User: The target is the cyanobacterial protein Asl7176. The site mixes greasy side chains with acids, lysines and strand backbone, so a binder has to cover nonpolar surface while satisfying the polar groups beside it. How does this 92-residue minibinder approach that?

Target: MKVQFKIVVSSPPNEDNLNSLKSAASRLTNNRNSIKVKFKQEGKYYALITDFTMKNAAQYKVVDEIDKEFKFWISNFENYEDSIMSFPK

Starting binder: SEKKDLESIEEKFIELLKESGGDLNNFDSEKYLEIVKSIDFSEFKELAEYFLGKESLSKDQKEYIEELKNKEDDDAKRKFFRLMLFIFRSLQ

This is the structural model for those sequences.
């Protein structure tokens, strides 16, 4: 299944922010080549979007698992505002 | 009127998700955050109770919402909105 995890931050991300997202995805993915991290400015915020694939599972369980892993890696983000999750078709 | 306000909030999130086509590259995060930040803990609990009345929710989803509703912290509120977006996406 495809997963998108979007981090919203209040200032431009640094390389440590991007590497943390790559690390989080690498721990969850069934295919490391699926991992893509990018960012863009969205109004007064910046969005960090991590795309990756996982094995199919009960989606509420997957949501909790993804949230826990990303929270661990982003716990030190000084500019963190929120996160958003989606499952592209 | 409170019930009407809750439905208006729900409609705003459904519209955001429809406009993005479920792709977070197209999702208006600024508008999403404005809505989430405008909802205090009292309003969050009311919205969670509104969701608990929905027939489309699984038993596990209801139990998770009950847990989040009772924590009364910002992290629980944000997890609720992430679950809500997941539920709406699954209905599209």

Advisor: A binder loop hydrogen-bonds to the target's strands, while helices 2, 4 and 5 contact the surrounding surface. All structures and binding effects here are computed, not measured, and may be mistaken.

User: The first trial is R78Y/R82W, in helix 5. Both arginines form salt bridges with target D82, and binder R82 also pairs with target D67. Does the variant bind more tightly than the start?

Advisor: No, it is predicted to bind less tightly. The binder docks differently, with Y78 against target N14 and W82 among target P12, P13, F39 and Y46. Removing both charges probably costs it the acidic patch, though neither mutation is tested alone.

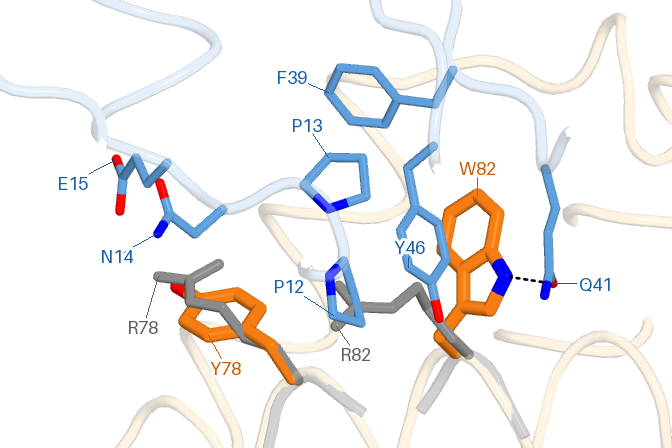
R78Y/R82W, with the old binder laid onto the new pose: old side chains gray, new ones orange, and target residues including P12, N14 and F39 blue. The close-ups each come from a single predicted structure, whose polar contacts are dashed; the text follows the consensus of the predictions, so the two can differ.

User: In helix 2, binder K37 hydrogen-bonds to target Y45 and pairs with target E81. What would you expect K37L to do to binding?

Advisor: Probably weaken it. Leucine only grazes target Y45 and can replace neither polar interaction, which likely explains the loss. The start remains the working design.

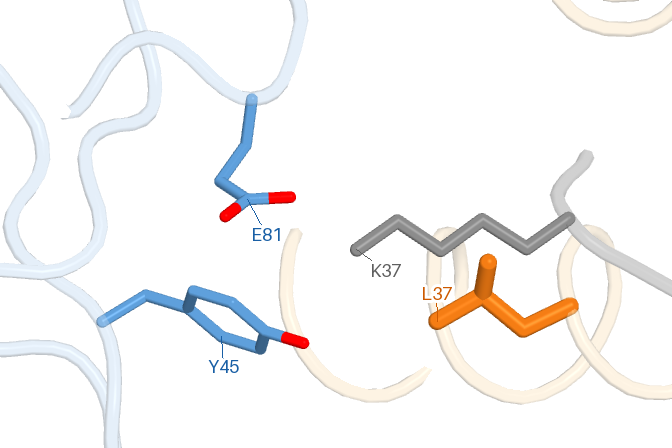
K37L beside target Y45 and E81.

User: Binder R89, in helix 5, lies against target K89. Is the R89Q variant a stronger binder?

Advisor: Yes, it is predicted to be stronger. Glutamine hydrogen-bonds to target S86 and the backbone of target F87. Trading repulsion between two positive charges for hydrogen bonds plausibly helps. R89Q enters the working design.

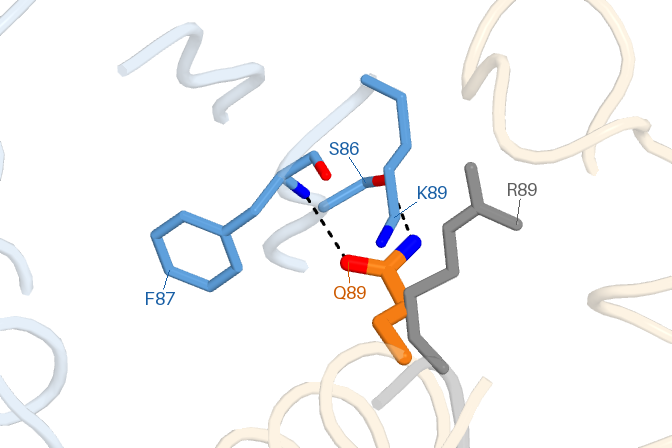
R89Q with target S86, F87 and K89.

User: Binder loop residue N25 touches target I49 and makes a backbone hydrogen bond to target K40. What consequence does N25T have?

Advisor: Modelled binding becomes weaker, so N25 stays. Threonine keeps the backbone bond but loses the I49 contact, perhaps because its branched side chain has less reach.

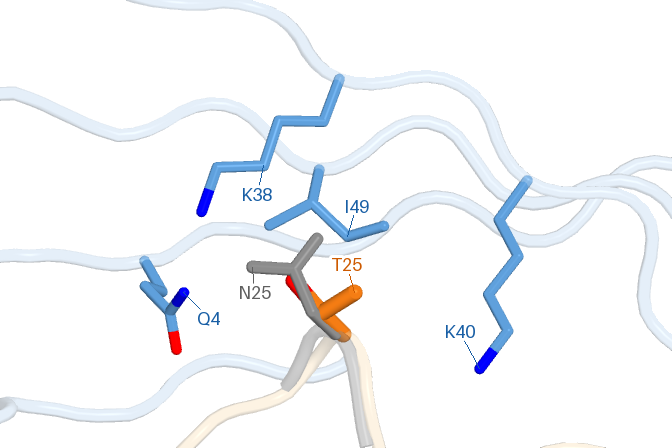
N25T near target K38, K40 and I49.

User: In the same loop, F27 rests on target I84, and its backbone bonds to target K6. Determine whether binding rises after F27Y.

Advisor: No, predicted binding falls sharply, and F27 stays. No reliable docking emerges, so contacts cannot explain why. The added hydroxyl may lack room or a polar partner.

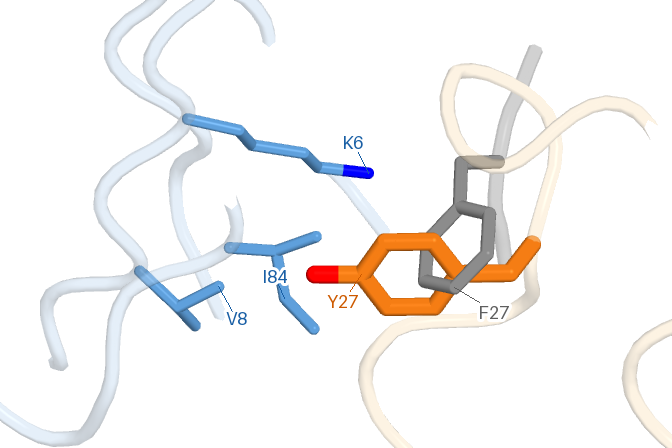
F27Y with target K6, V8 and I84.

User: Binder R82 bridges target D67 and D82, while binder Q89 bonds to target S86 and F87. Does R82H/Q89G bind more tightly than the working design?

Advisor: Yes, more tightly in the prediction. H82 nestles among target V63, I66, D67, I84, M85 and S86, hydrogen-bonding to S86, while G89 hardly reaches the target. Binder L17 and L24 also gain contact with target F87. The smaller residues may let the surfaces fit more closely, but the credit cannot be divided. Both are carried forward.

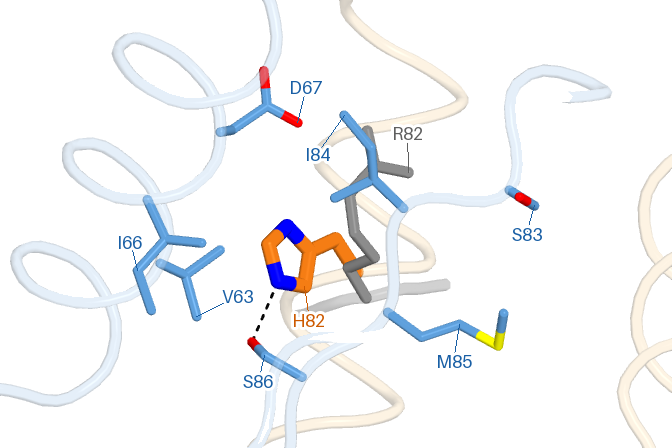
R82H among target V63, I66, D67, M85 and S86.

User: In helix 4, binder Q61 hydrogen-bonds to target Q59. What would you expect from Q61D, if anything?

Advisor: Probably stronger binding. Aspartate bonds to the backbone of target Y60 instead. Elsewhere, binder H82 gains a hydrogen bond to target D67, and binder L83 meets target Q59. A short carboxylate is a good acceptor for a backbone NH and may seat the binder better against this helix. Q61D joins the working design.

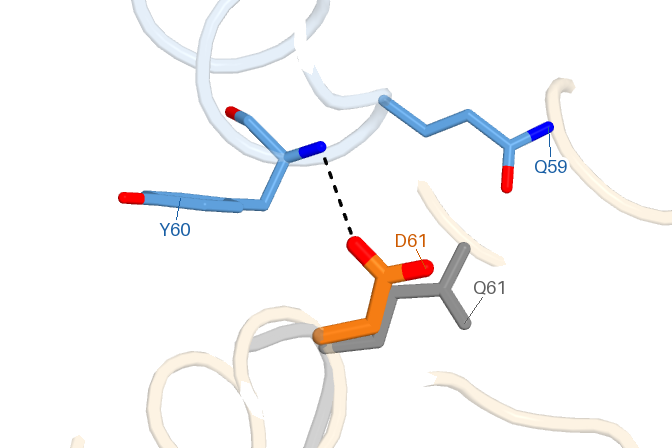
Q61D beside target Q59 and Y60.

User: Binder R78 now pairs with target D67 and lies against target I84 and the like-charged K71. Is the R78K variant a stronger binder?

Advisor: No, it is predicted to be much weaker. Lysine turns to target Y80 and D82, and binder L24 and F27 lose contact with target M85. Charge alone seems insufficient, and arginine's reach and broad, flat tip may matter. R78 stays.

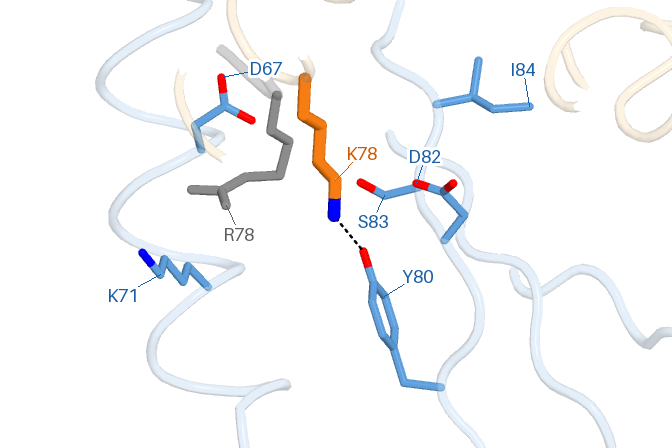
R78K with target D67, K71, Y80 and D82.

User: Binder E30 touches target Y45, and binder K79 forms a salt bridge with target D64 while touching D67. What does E30L/K79H do to binding?

Advisor: Computed binding becomes weaker, and neither is kept. L30 still touches target Y45 and H79 target D67, but the salt bridge disappears. Histidine's mostly neutral ring could account for that, although E30L may share in the decline.

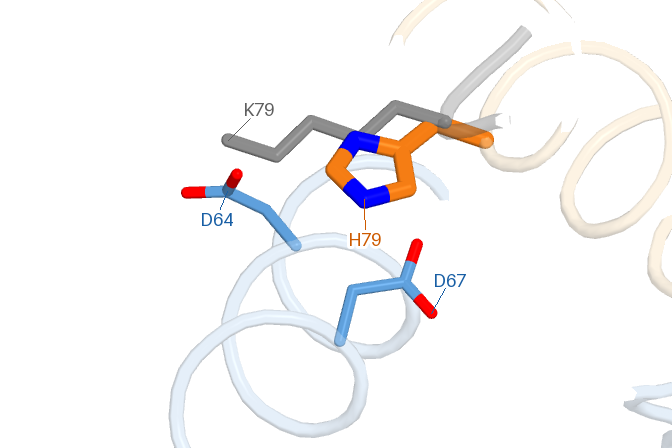
K79H near target D64 and D67.

User: Binder H82 bonds to target D67 and S86, and binder F86 sits among target Q59, V62, V63, S86, F87 and P88. Does binding rise after H82V/F86S?

Advisor: No, it is predicted to fall steeply, and the binder shifts. Valine touches only target V63 and M85, while the serine bonds to target Q59 and touches F87. Losing both rings probably leaves the interface underfilled. The pair is dropped.

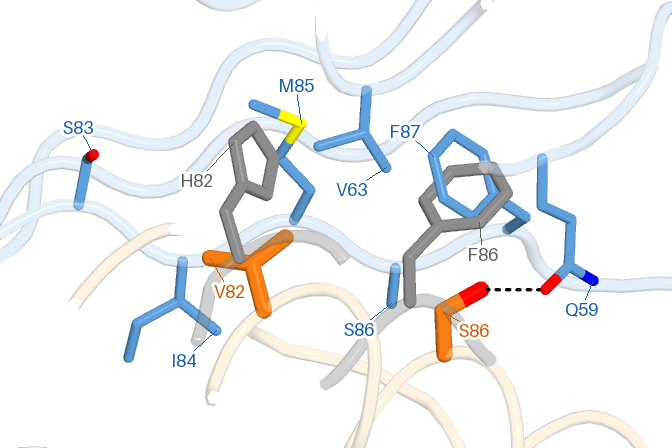
H82V/F86S with target Q59, V63, M85 and F87.

User: Binder loop residue D23 hydrogen-bonds to target Q4, and binder F86 occupies that patch around target V63 and F87. Does D23N/F86M bind more tightly?

Advisor: No, less tightly by prediction, so neither is adopted. N23 keeps the bond to target Q4. Methionine retains most of the ring's neighbors but misses target Q59, and binder H82 loses target D67. A flexible chain may brace this region less well, though the charge lost with D23N could also matter.

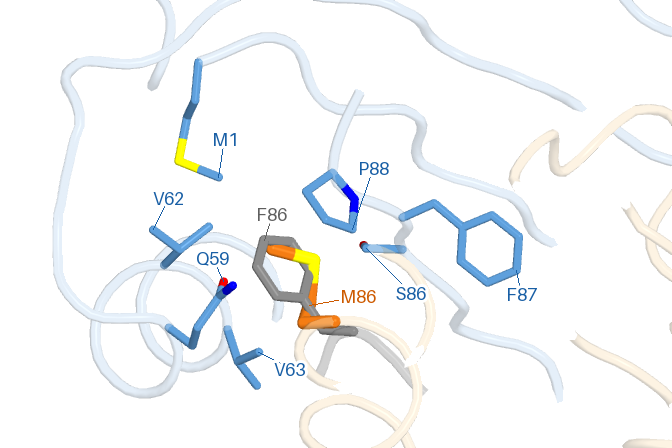
F86M among target Q59, V62, V63, F87 and P88.

User: Binder loop residue N26 has no consistent target contact, and L33 in helix 2 touches target S83. What would you expect N26S/L33I to do?

Advisor: Probably nothing. Binder S26 also lacks a steady partner, while I33 keeps target S83 and adds E81. These look like mild changes at the rim. The working design is unchanged.

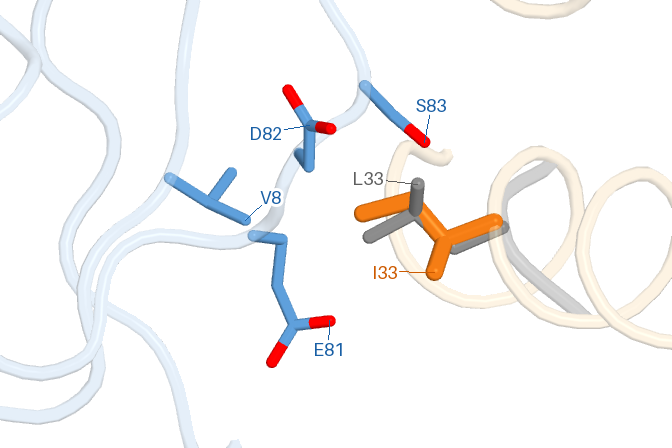
L33I near target E81, D82 and S83.

User: Binder F27 now lies on target M85 and F87. Binder S29 also touches M85, and both hydrogen-bond to target K6. Is F27Q/S29R a stronger binder?

Advisor: No, it is predicted to be far weaker and is discarded. There is no trustworthy arrangement to inspect. Glutamine could sacrifice nonpolar packing, and arginine could crowd or repel target K6.

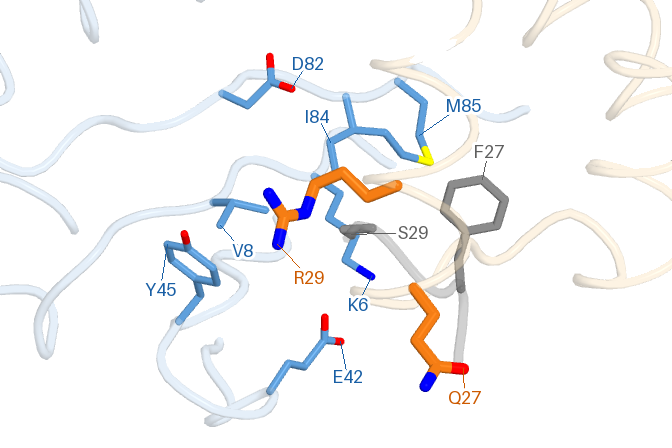
F27Q/S29R with target K6, V8, E42 and M85.

User: Binder Y32, in helix 2, contacts target M85, and binder D61 bonds to the backbone of target Y60. What consequence does Y32F/D61Q have?

Advisor: Predicted binding becomes much weaker, with no dependable docking, so both are left out. D61Q undoes an earlier gain, but the design docked with Q61 before. That suggests losing the tyrosine hydroxyl also hurts, though its contacts do not show why.

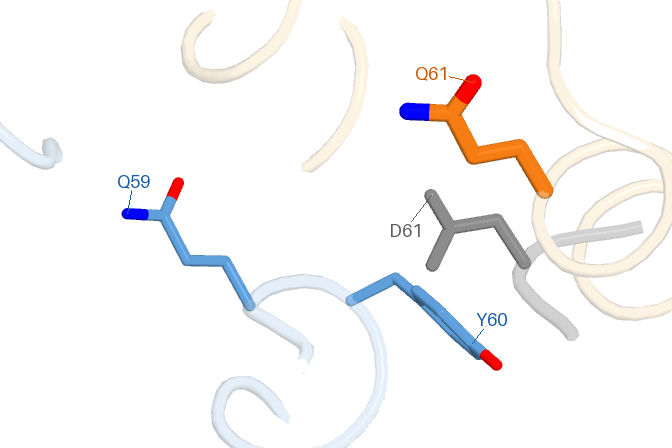
D61Q beside target Q59 and Y60.

User: Binder F86 spans the target's helix at V62 and V63 and its strand at F87 and P88. Determine whether binding rises after F86S alone.

Advisor: No, computed binding falls sharply. Serine merely brushes target Q59 and F87, and the binder shifts. This mutation is damaging even with H82 present, probably because serine cannot fill the nonpolar space. F86 stays.

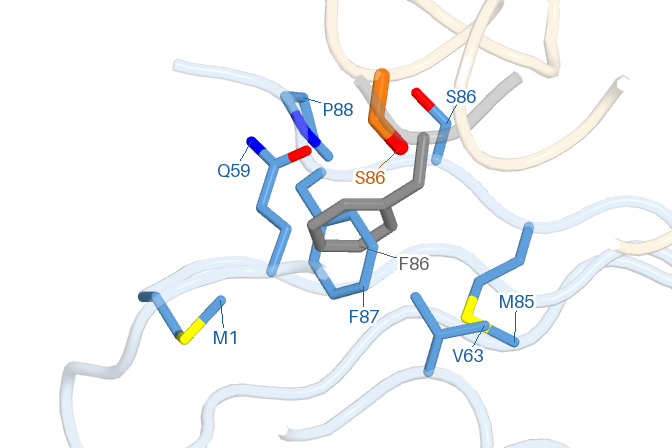
F86S with target Q59, V63, F87 and P88.

User: Binder K37 still forms its salt bridge with target E81. Does K37R bind more tightly than the working design?

Advisor: No, it is predicted to bind about as tightly, and K37 stays. Arginine keeps the bridge and adds a hydrogen bond to the backbone of target E81. Together with K37L, this suggests that positive charge matters here more than shape.

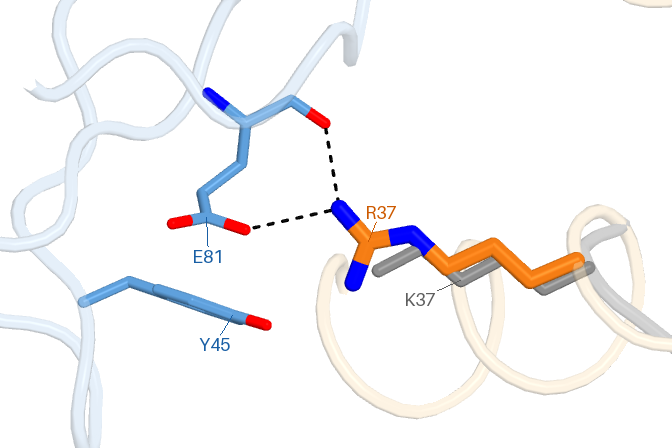
K37R beside target Y45 and E81.

User: Which design is best overall?

Advisor: The one carrying Q61D/R82H/R89G relative to the start. It is predicted to bind far better than the starting binder, with a confidently modelled interface.

Final binder: SEKKDLESIEEKFIELLKESGGDLNNFDSEKYLEIVKSIDFSEFKELAEYFLGKESLSKDDKEYIEELKNKEDDDAKRKFFHLMLFIFGSLQ

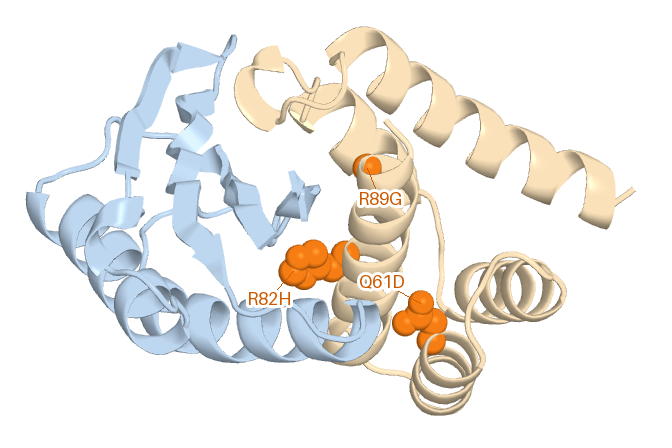
The whole final complex, with the target pale blue, the binder pale orange and side chains that differ from the start as orange spheres.

User: What does this target want from a binder?

Advisor: The predictions favor nonpolar cover over target V63, M85 and F87. Phenylalanine is the best residue tried at binder positions 27 and 86, supported by L24 and Y32, while the loop's backbone bonds to target Q4 and K6. They also favor a compact histidine at 82 together with glycine at 89, a short acceptor at 61 for the backbone of target Y60, and asparagine over threonine at 25.

Around that core, they favor positive side chains facing the target's acids: arginine specifically at 78 for D67, lysine or arginine at 37 for E81, and probably lysine at 79 for D64. They argue against arginine at 89 beside target K89, paired bulky aromatics at 78 and 82, an added hydroxyl on the ring at 27, and a small polar residue at 86.